# Substitutions in a minibinder against an HTH araC/xylS-type protein

The target was an HTH araC/xylS-type domain-containing protein from the PVC group.

Target sequence: MDPANLFHRLFDVIPGVFFFAKNRKGEVMFASQGILDLYHISDEAAIIGMTDFDLNPPDMARSYVQDDERIYASGKPLLNRVELWFDRFGMPDWSVVNKMLIRSRTGKILGIMGFSQTYEDRAKLLQPFQGISKAVSHIRQHYQDNISIRELARLSGLSPRQLERKFRSTFGVSPQQFLIKTRLLASCRTLRETVKSLAEIAFDCGFGDQSSFTRHFRRYIGMTPGQFRRKEVVKKIFS

Starting binder: SKEEELEELAEEIDEHLEEFKEERREKEEEVREAARDGDREAYEEAKDDLYEFIYNSTQQLLFMAAFIIVILYDDDD

Here is the predicted structure of the unmutated complex.
């Protein structure tokens, strides 16, 4: 029996799921066909041994490694973590990831495995972000405007400190960082779908000026907005 | 042997996948039936049940994938 065939059987029945496994060094041991397609890797052997930094923009990769380190230190799985990654079309989007340790029969830790799906595919199951769902919804609907952290806390029935803790446990970021990332995701769609100038997009997404927009975009997406519009995202995905 | 373990796991996987497909079809039919009846509360409940089932099934598939990895990479014996 070919082991690759067993993995194929498992992951054919749930489209839109991205399965992966990494050894203790953070090197890919397995990746589902969806991941190979997303990164445009035709030779399955070529992804084996790659790391998060080989595959993703540095800020995304640092976040994934930090989560992995917490799992190794605690021994507990990471469930329903919302993070920035890519949807099935290669567009930056929110993803929901679940990760767990891989243990041998004698209890030896072999690595980490997990899966991701887009946030929209999981949204109904994750509606009870108990205590922050109103804040998340408000940010998603009003990211173009100035948004006060105190108002988000009030909408949620939480103190600002409680709001901060729940955002960090759920999204790995502060409410302000979540707002910035939400603005960036909206700009990715506008860059691809319209001919609006970078200055117009920066103001329409709530950044205040093009310089701030470009700096945040490069940091979190891994390229400039101009490069992204010309499909320069492909350099990281297709290389 | 590793090959015997993989073959036994393959049979368990095939049985699990057939049960998954059948239960998914049943839950999808419940969603369609509630929609045909015009019962909004039943429709939303049936959709939530379907999504929860898919979520739990994905978690089970992940555990099965872990067993494959353990069989392949646990060479300490």
């Amino acid at each position: 029996m070919d082991p690759a065939n067993l993995f194929h059987r498992l992951f054919d029945v749930i489209p839109g799921v991205f399965f992966f496994a990494k050894n203790r060094k953070g090197e890919v041991m397995f990746a589902s066909q969806g991941i190979l397609d997303l990164y445009h890797i035709s030779d399955e052997a070529a992804i084996i041994g790659m790391t998060d930094f080989d595959l993703n923009p540095p800020d995304m990769a640092r976040s994934y490694v930090q989560d992995d380190e917490r799992i190794y230190a605690s021994g507990k799985p990471l469930l329903n973590r919302v993070e920035l990654w890519f949807d099935r079309f290669g567009m930056p989007d929110w993803s929901v990831v679940n990760k767990m340790l891989i243990r041998s029969r004698t209890g030896k830790i072999l690595g980490i495995m997990g899966f991701s799906q887009t946030y929209e595919d999981r949204a109904k199951l994750l509606q009870p972000f108990q205590g922050i769902s109103k804040a998340v919804s408000h940010i998603r609907q009003h990211y173009q405007d100035n948004i006060s952290i105190r108002e988000l806390a009030r909408l949620s029935g939480l103190s600002p400190r409680q709001l901060e803790r729940k955002f960090r446990s759920t999204f790995g970021v502060s409410p302000q960082q979540f707002l910035i990332k939400t603005r960036l995701l909206a700009s990715c769609r506008t860059l691809r779908e319209t001919v609006k100038s970078l200055a117009e997009i920066a103001f329409d997404c709530g950044f205040g000026d093009q310089s701030s927009f470009t700096r945040h975009f490069r940091r979190y997406i891994g390229m400039t907005p101009g490069q992204f519009r010309r499909k320069e995202v492909v350099k990281k995905i297709f290389s | 042997s590793k090959e015997e373990e993989l073959e036994e796991l393959a049979e368990e996987i095939d049985e699990h996948l057939e049960e998954f497909k059948e239960e998914r079809r049943e839950k999808e039919e419940e969603v369609r039936e509630a929609a045909r009846d015009g019962d909004r509360e039943a429709y939303e409940e049936a959709k939530d049940d379907l999504y929860e089932f898919i979520y739990n099934s994905t978690q089970q598939l992940l555990f099965m994938a872990a067993f494959i990895i353990v069989i392949l990479y646990d060479d300490d014996d």

All structures and effects on binding described here were computed rather than measured, and may be mistaken.

## The second helix and its neighbours

Trial 1 combined T58S and L61V, and the modelled interaction got stronger. Both positions lay midway along the binder's second helix. Ser58 kept threonine's contact with target Phe115, Val61 kept leucine's with target Leu10 and Ile14, and both gained target Phe19, which binder Leu62 lost. The smaller side chains may have let the helix settle closer, though neither could be credited alone. This design became the reference.

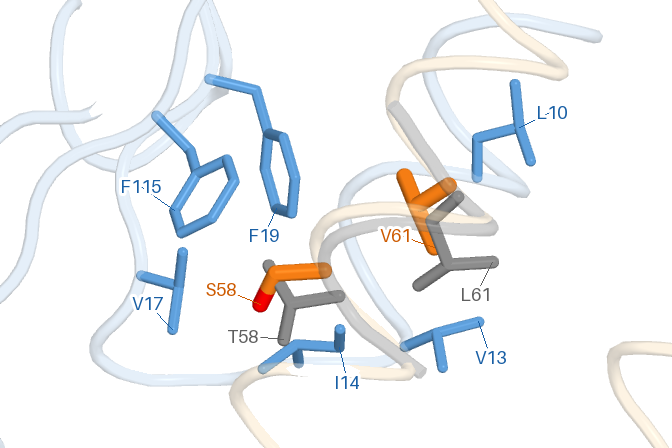
L61V and T58S near target Leu10, Ile14, Phe19 and Phe115, with old side chains gray, new ones orange and target residues blue. Dashes in these pictures mark polar contacts in a single prediction; the text counts only contacts that most of the models share.

With E5D, A65Q and I68L, trial 2 was predicted to bind far worse. In the reference, binder Ala65 faced target Phe7, Phe11 and Phe30, Ile68 lay against target Leu6 and Phe7, and Glu5 formed a salt bridge with target Arg105. The variant could not be placed reliably. A long polar glutamine among three aromatic rings seemed the likeliest cause.

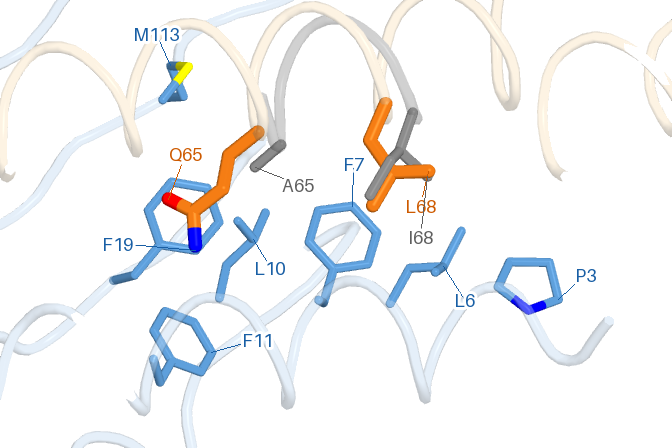
A65Q and I68L with target Leu6, Phe7, Leu10 and Phe11.

Trial 3, carrying E5I, V70I and I71M, ranked lower. Isoleucine at binder position 5 could not keep the salt bridge to target Arg105. Near the end of the second helix, position 70 moved from that arginine to target Arg103, and position 71 lost its glancing touch. The combined retreat from the arginine may have been the cost.

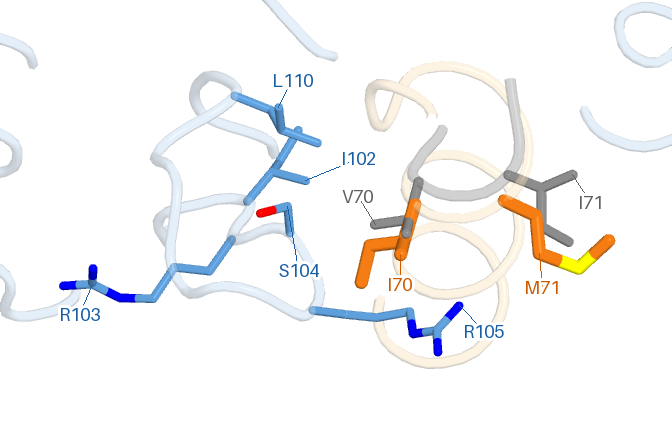
V70I and I71M beside target Arg103, Ser104 and Arg105.

L6E, D48N and Y55F made trial 4 a much poorer predicted binder. Phe55 stayed against target Phe115 and Arg122 but lost tyrosine's contact with target Asn98. Neutral Asn48 gave up a salt bridge to target Lys124, and Glu6 brought a charge against target Pro3, which leucine had only grazed. The lost polar partnerships and the charge beside a nonpolar ring could all have contributed.

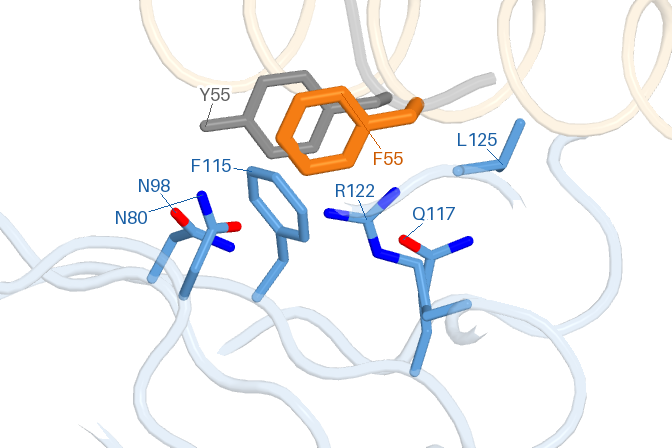
Y55F among target Asn80, Asn98, Phe115 and Arg122.

In trial 5, I13V, I69L and I71F weakened the modelled interaction. The shorter Val13, on the binder's first helix, held target Leu10 but no longer reached target Leu6. Leu69 added target Met29 to isoleucine's partners, and Phe71 only brushed target Arg105, as before. Binder Glu5 and Val70 both lost that arginine, so the losses perhaps outweighed the new packing.

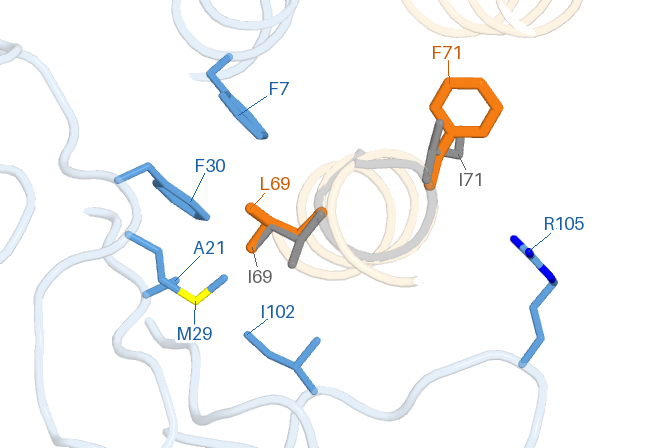
I69L and I71F with target Phe7, Met29, Phe30, Ile102 and Arg105.

Trial 6 paired R24Y with I69L and ranked about level with the reference, which was kept. Tyr24, on the binder's first helix, rested on target Pro15, which arginine had hardly reached. Leu69 retained target Phe7 and Ile102 while trading Phe30 for Met113. Leucine thus appeared tolerable here, pointing to the other substitutions as the trouble in trial 5.

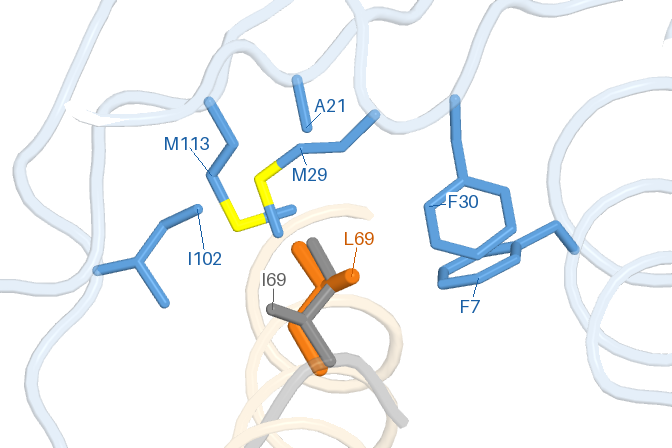
I69L surrounded by target Phe7, Phe30, Ile102 and Met113.

## Polar borders and the central groove

The design in trial 7, with L6V and Y55D, was expected to be a far weaker binder. Binder position 6 remained marginal. Asp55 formed a salt bridge with target Arg122, but tyrosine's packing against target Asn98 and Phe115 disappeared, as did the bridge from binder Asp48 to target Lys124. A new charge pair apparently could not replace the broad surface of the ring.

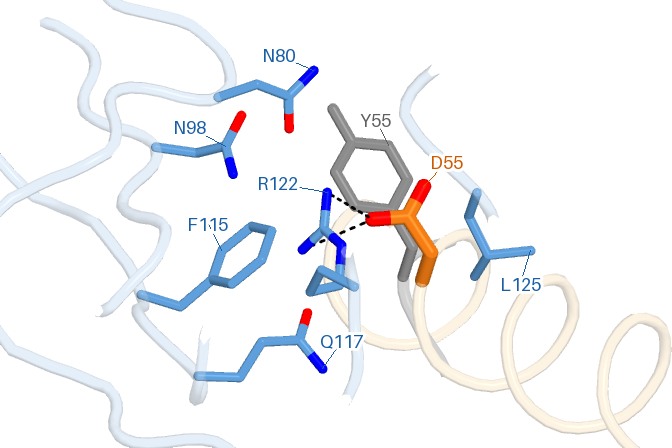
Y55D with target Asn98, Phe115 and Arg122.

L9A and Y73D left predicted binding essentially unchanged in trial 8 and were not carried forward. Binder position 9 had no lasting target contact in either form. At the tip of the second helix, Tyr73 had touched target Met29, whereas Asp73 lay against target Leu110. This peripheral ring seemed dispensable.

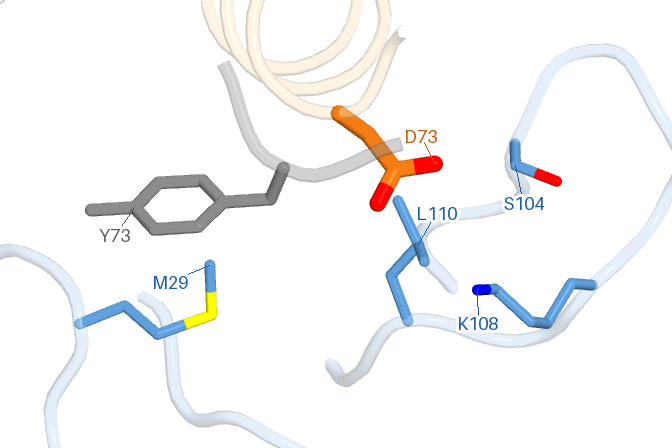
Y73D near target Met29, Lys108 and Leu110.

Trial 9 introduced L62K and D76Y and ranked far lower. Binder Leu62 had nestled against target Met100, Met113, Gly114 and Phe115, while Asp76, in the binder's tail, had hydrogen-bonded to target Thr106. No dependable binding mode emerged for the variant. Burying a lysine charge among those nonpolar groups was probably the larger problem, although the tail substitution was not tested separately.

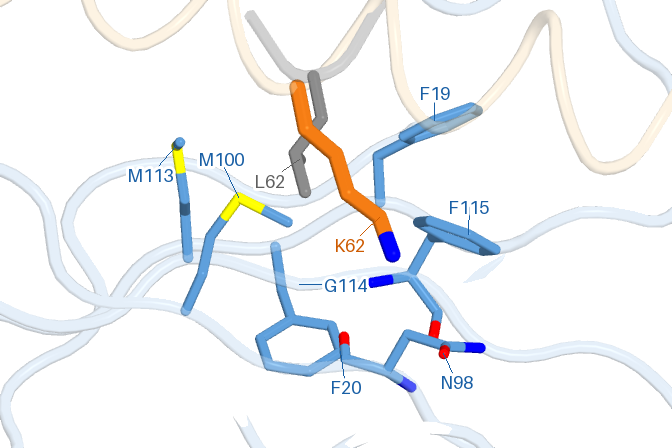
L62K, with the variant laid onto the earlier design's pose, beside target Met100, Met113, Gly114 and Phe115.

After E5R and V70I in trial 10, the modelled interaction was about as strong as before, and the reference stood. Binder position 5 lost its salt bridge to target Arg105, and position 70 shifted from that arginine to target Ser104, which also gained a hydrogen bond from binder Asp74. The bridge therefore looked expendable, and its loss alone was unlikely to explain trial 3.

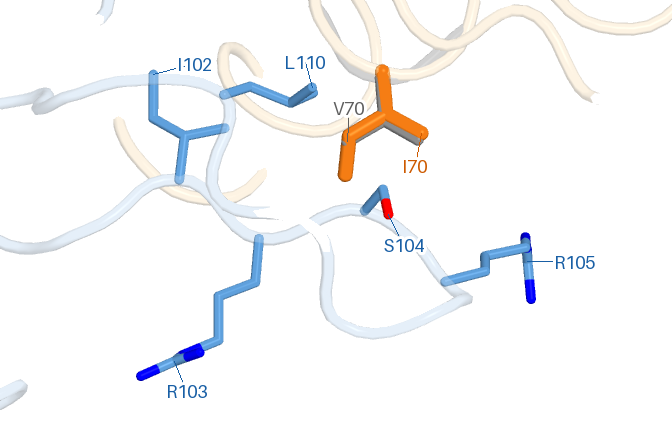
V70I alongside target Arg103, Ser104 and Arg105.

## The target's N-terminal segment and the surface around its Phe115

Trial 11 brought together K21E, R24Y and I68L and was predicted to bind better. Binder position 21 made no persistent contact before or after. Tyr24 again lay on target Pro15, now joined by binder Phe20, and Leu68 kept isoleucine's partners, target Leu6 and Phe7. Aromatic rings pack well against proline, but R24Y had brought no net gain in trial 6, so leucine's shape or the charge reversal may also have mattered. All three substitutions entered the reference.

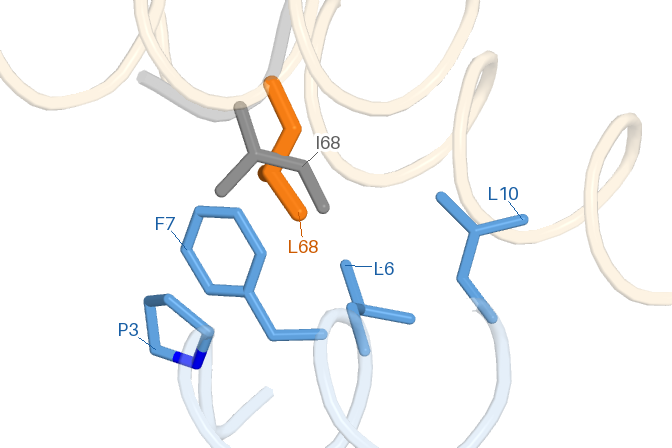
I68L against target Pro3, Leu6, Phe7 and Leu10.

E5D, F20M and S58E, in trial 12, made the modelled interaction much weaker. Met20 kept target Val13 but lost the ring's contacts with target Ile14 and Pro15, and Asp5 no longer bridged to target Arg105. Glu58 left target Phe19 and paired with target Arg122, while binder Tyr55 lost its hydrogen bond to target Asn98 and, along with Gln59, its hold on target Phe115. The long charged side chain may have disturbed its neighbours.

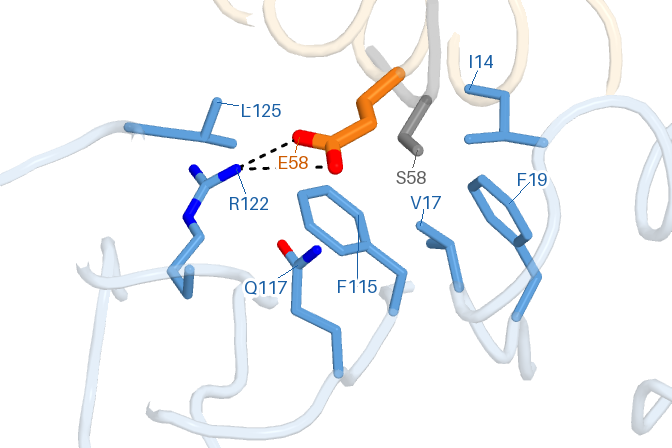
S58E with target Phe19, Phe115 and Arg122.

Trial 13 tested E52L and V61Y, which ranked about the same as the reference and were not kept. Leu52 made firmer contact with target Leu125 than glutamate had. Tyr61 retained target Leu10, Ile14 and Phe19 but lost Phe11. Position 61 seemed able to house a much larger side chain, unless a gain at 52 masked a cost.

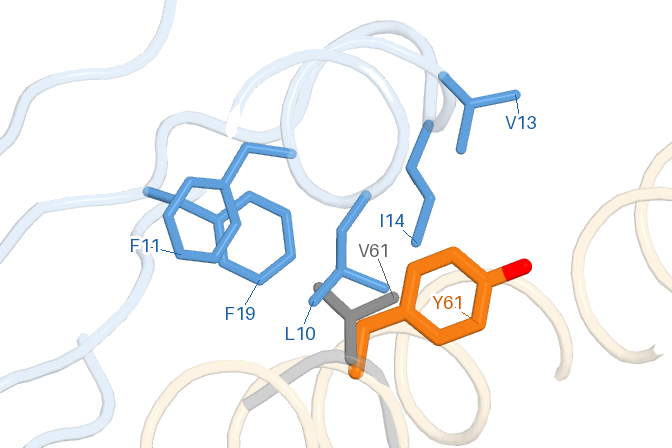
V61Y among target Leu10, Phe11, Ile14 and Phe19.

S58P, L62P and L72A gave a far poorer predicted binder in trial 14. Binder Ser58 and Leu62 had both met target Phe115, and Leu72 had covered target Pro3 and Phe7. The variant's position on the target was too uncertain to read new contacts. Proline lacks the backbone hydrogen that a helix needs for bonding, so two of them a turn apart probably distorted the main binding helix.

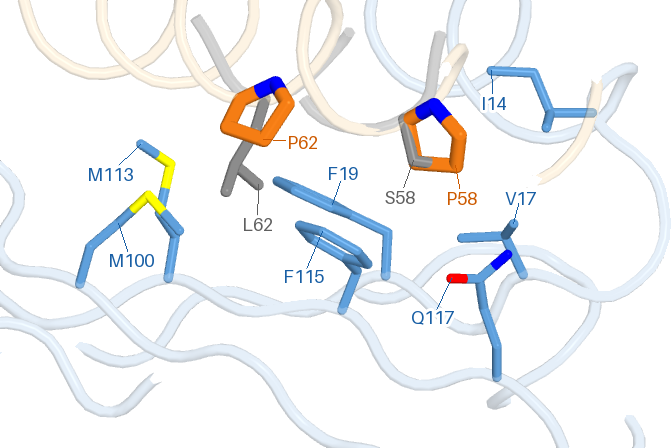
L62P and S58P near target Phe19, Met100, Met113 and Phe115.

For trial 15, the substitutions were L62F and L68G, and the design was predicted to bind much worse. Phe62 touched the same target residues as leucine, although binder Ser58 lost target Phe19. Gly68 left target Leu6 and scarcely reached target Phe7. Glycine both removes packing and tends to loosen helices, making it a plausible cause, but crowding by the new ring could not be excluded.

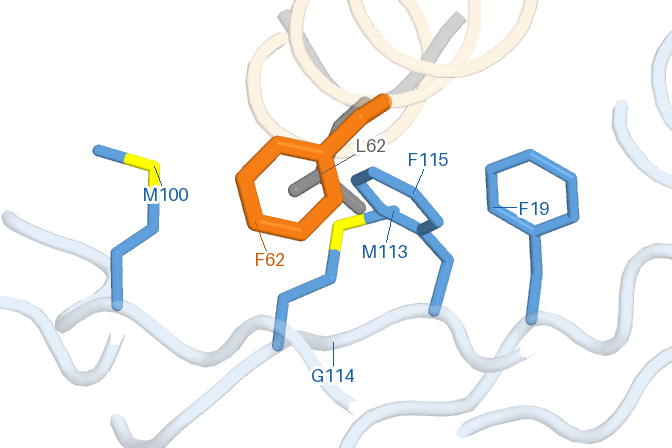
L62F facing target Met100, Met113, Gly114 and Phe115.

Trial 16, with S58L and L68N, ranked far below the reference. Leu58 added target Ile14 and Val17 to serine's partners, and Asn68 remained against target Leu6 and Phe7, so their contacts alone did not explain the fall. Binder Gln59 did lose target Phe115. Leucine may have wedged the helix outward, and asparagine's amide was probably ill suited to a nonpolar patch.

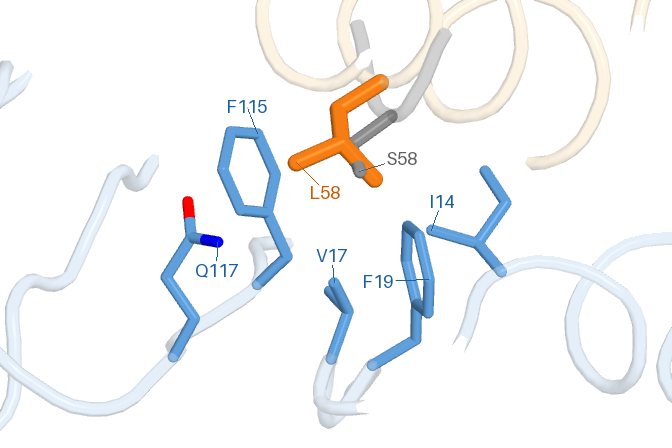
S58L with target Ile14, Val17, Phe19 and Phe115.

With Y24E and Y55L, the design in trial 17 was expected to be a much weaker binder. Glu24 lost the contact with target Pro15. Leu55 still touched target Phe115 but could not make tyrosine's hydrogen bond to target Asn98, and the binder's tail lost hydrogen bonds too. Together with trials 4 and 7, this suggested that position 55 benefited from both ring and hydroxyl, though it was never changed alone.

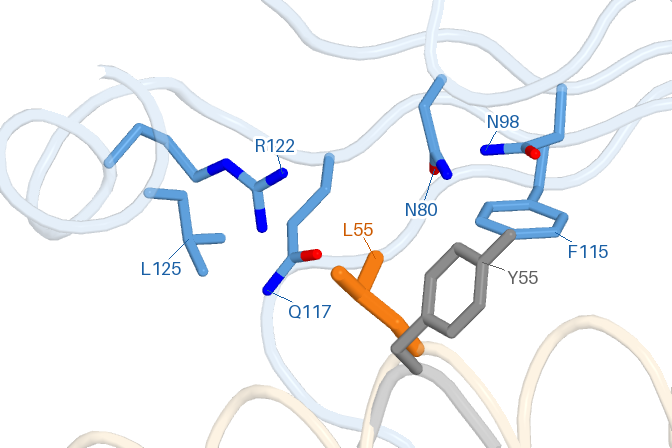
Y55L beside target Asn98, Phe115 and Arg122.

Trial 18 combined H16F and V61I and produced a better predicted binder, which became the reference. Neither histidine nor phenylalanine at binder position 16 engaged the target steadily, and Ile61 met the same target residues as valine: Leu10, Phe11, Ile14 and Phe19. The contacts did not account for the gain. Isoleucine may have filled that hydrophobic site more snugly, or Phe16 may have steadied the binder's own fold.

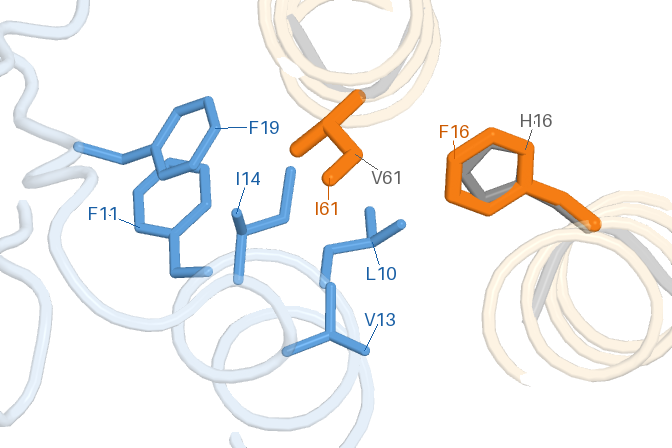
V61I and H16F with target Leu10, Phe11, Ile14 and Phe19.

## The interface as a whole

The design from trial 18 was the best overall and ranked far higher than the start, with a confidently predicted interface. It carried H16F, K21E, R24Y, T58S, L61I (by way of valine) and I68L.

Final binder: SKEEELEELAEEIDEFLEEFEEEYREKEEEVREAARDGDREAYEEAKDDLYEFIYNSSQQILFMAAFLIVILYDDDD

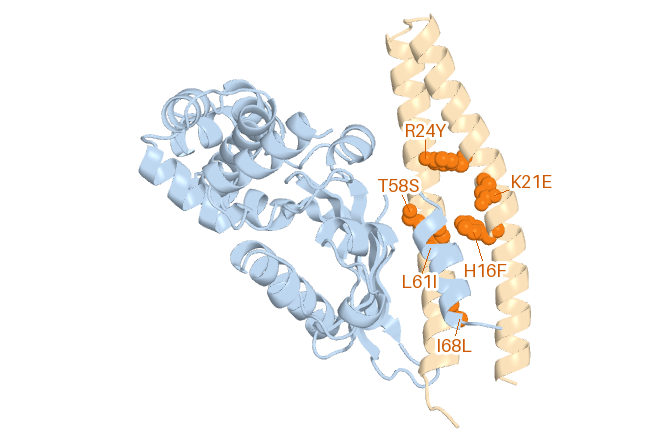
The whole final complex, with the target pale blue, the binder pale orange and side chains that differ from the start as orange spheres.

The predictions favored a helix presenting a continuous hydrophobic face to this target. Binder Ile61 lay among target Leu10, Phe11, Ile14 and Phe19, binder Leu62 against target Met100, Met113 and Phe115, and binder Leu68, Ile69 and Leu72 around target Phe7. Between these, the best designs kept small residues, serine at 58 and alanine at 65. At the borders they used aromatic rings: binder Tyr55 covered target Phe115 while hydrogen-bonding to target Asn98, and binder Phe20 and Tyr24 lay along target Val13 to Pro15.

Because substitutions always came in groups, the things to avoid were inferences: charge at binder position 62, proline within the binding helix, long side chains at 58 or 65, glycine or a polar amide at 68, and replacement of Tyr55. Positions 5, 70 and 73 appeared more forgiving. New salt bridges did not rescue designs that had lost central packing, and the predictions favored preserving that close nonpolar fit.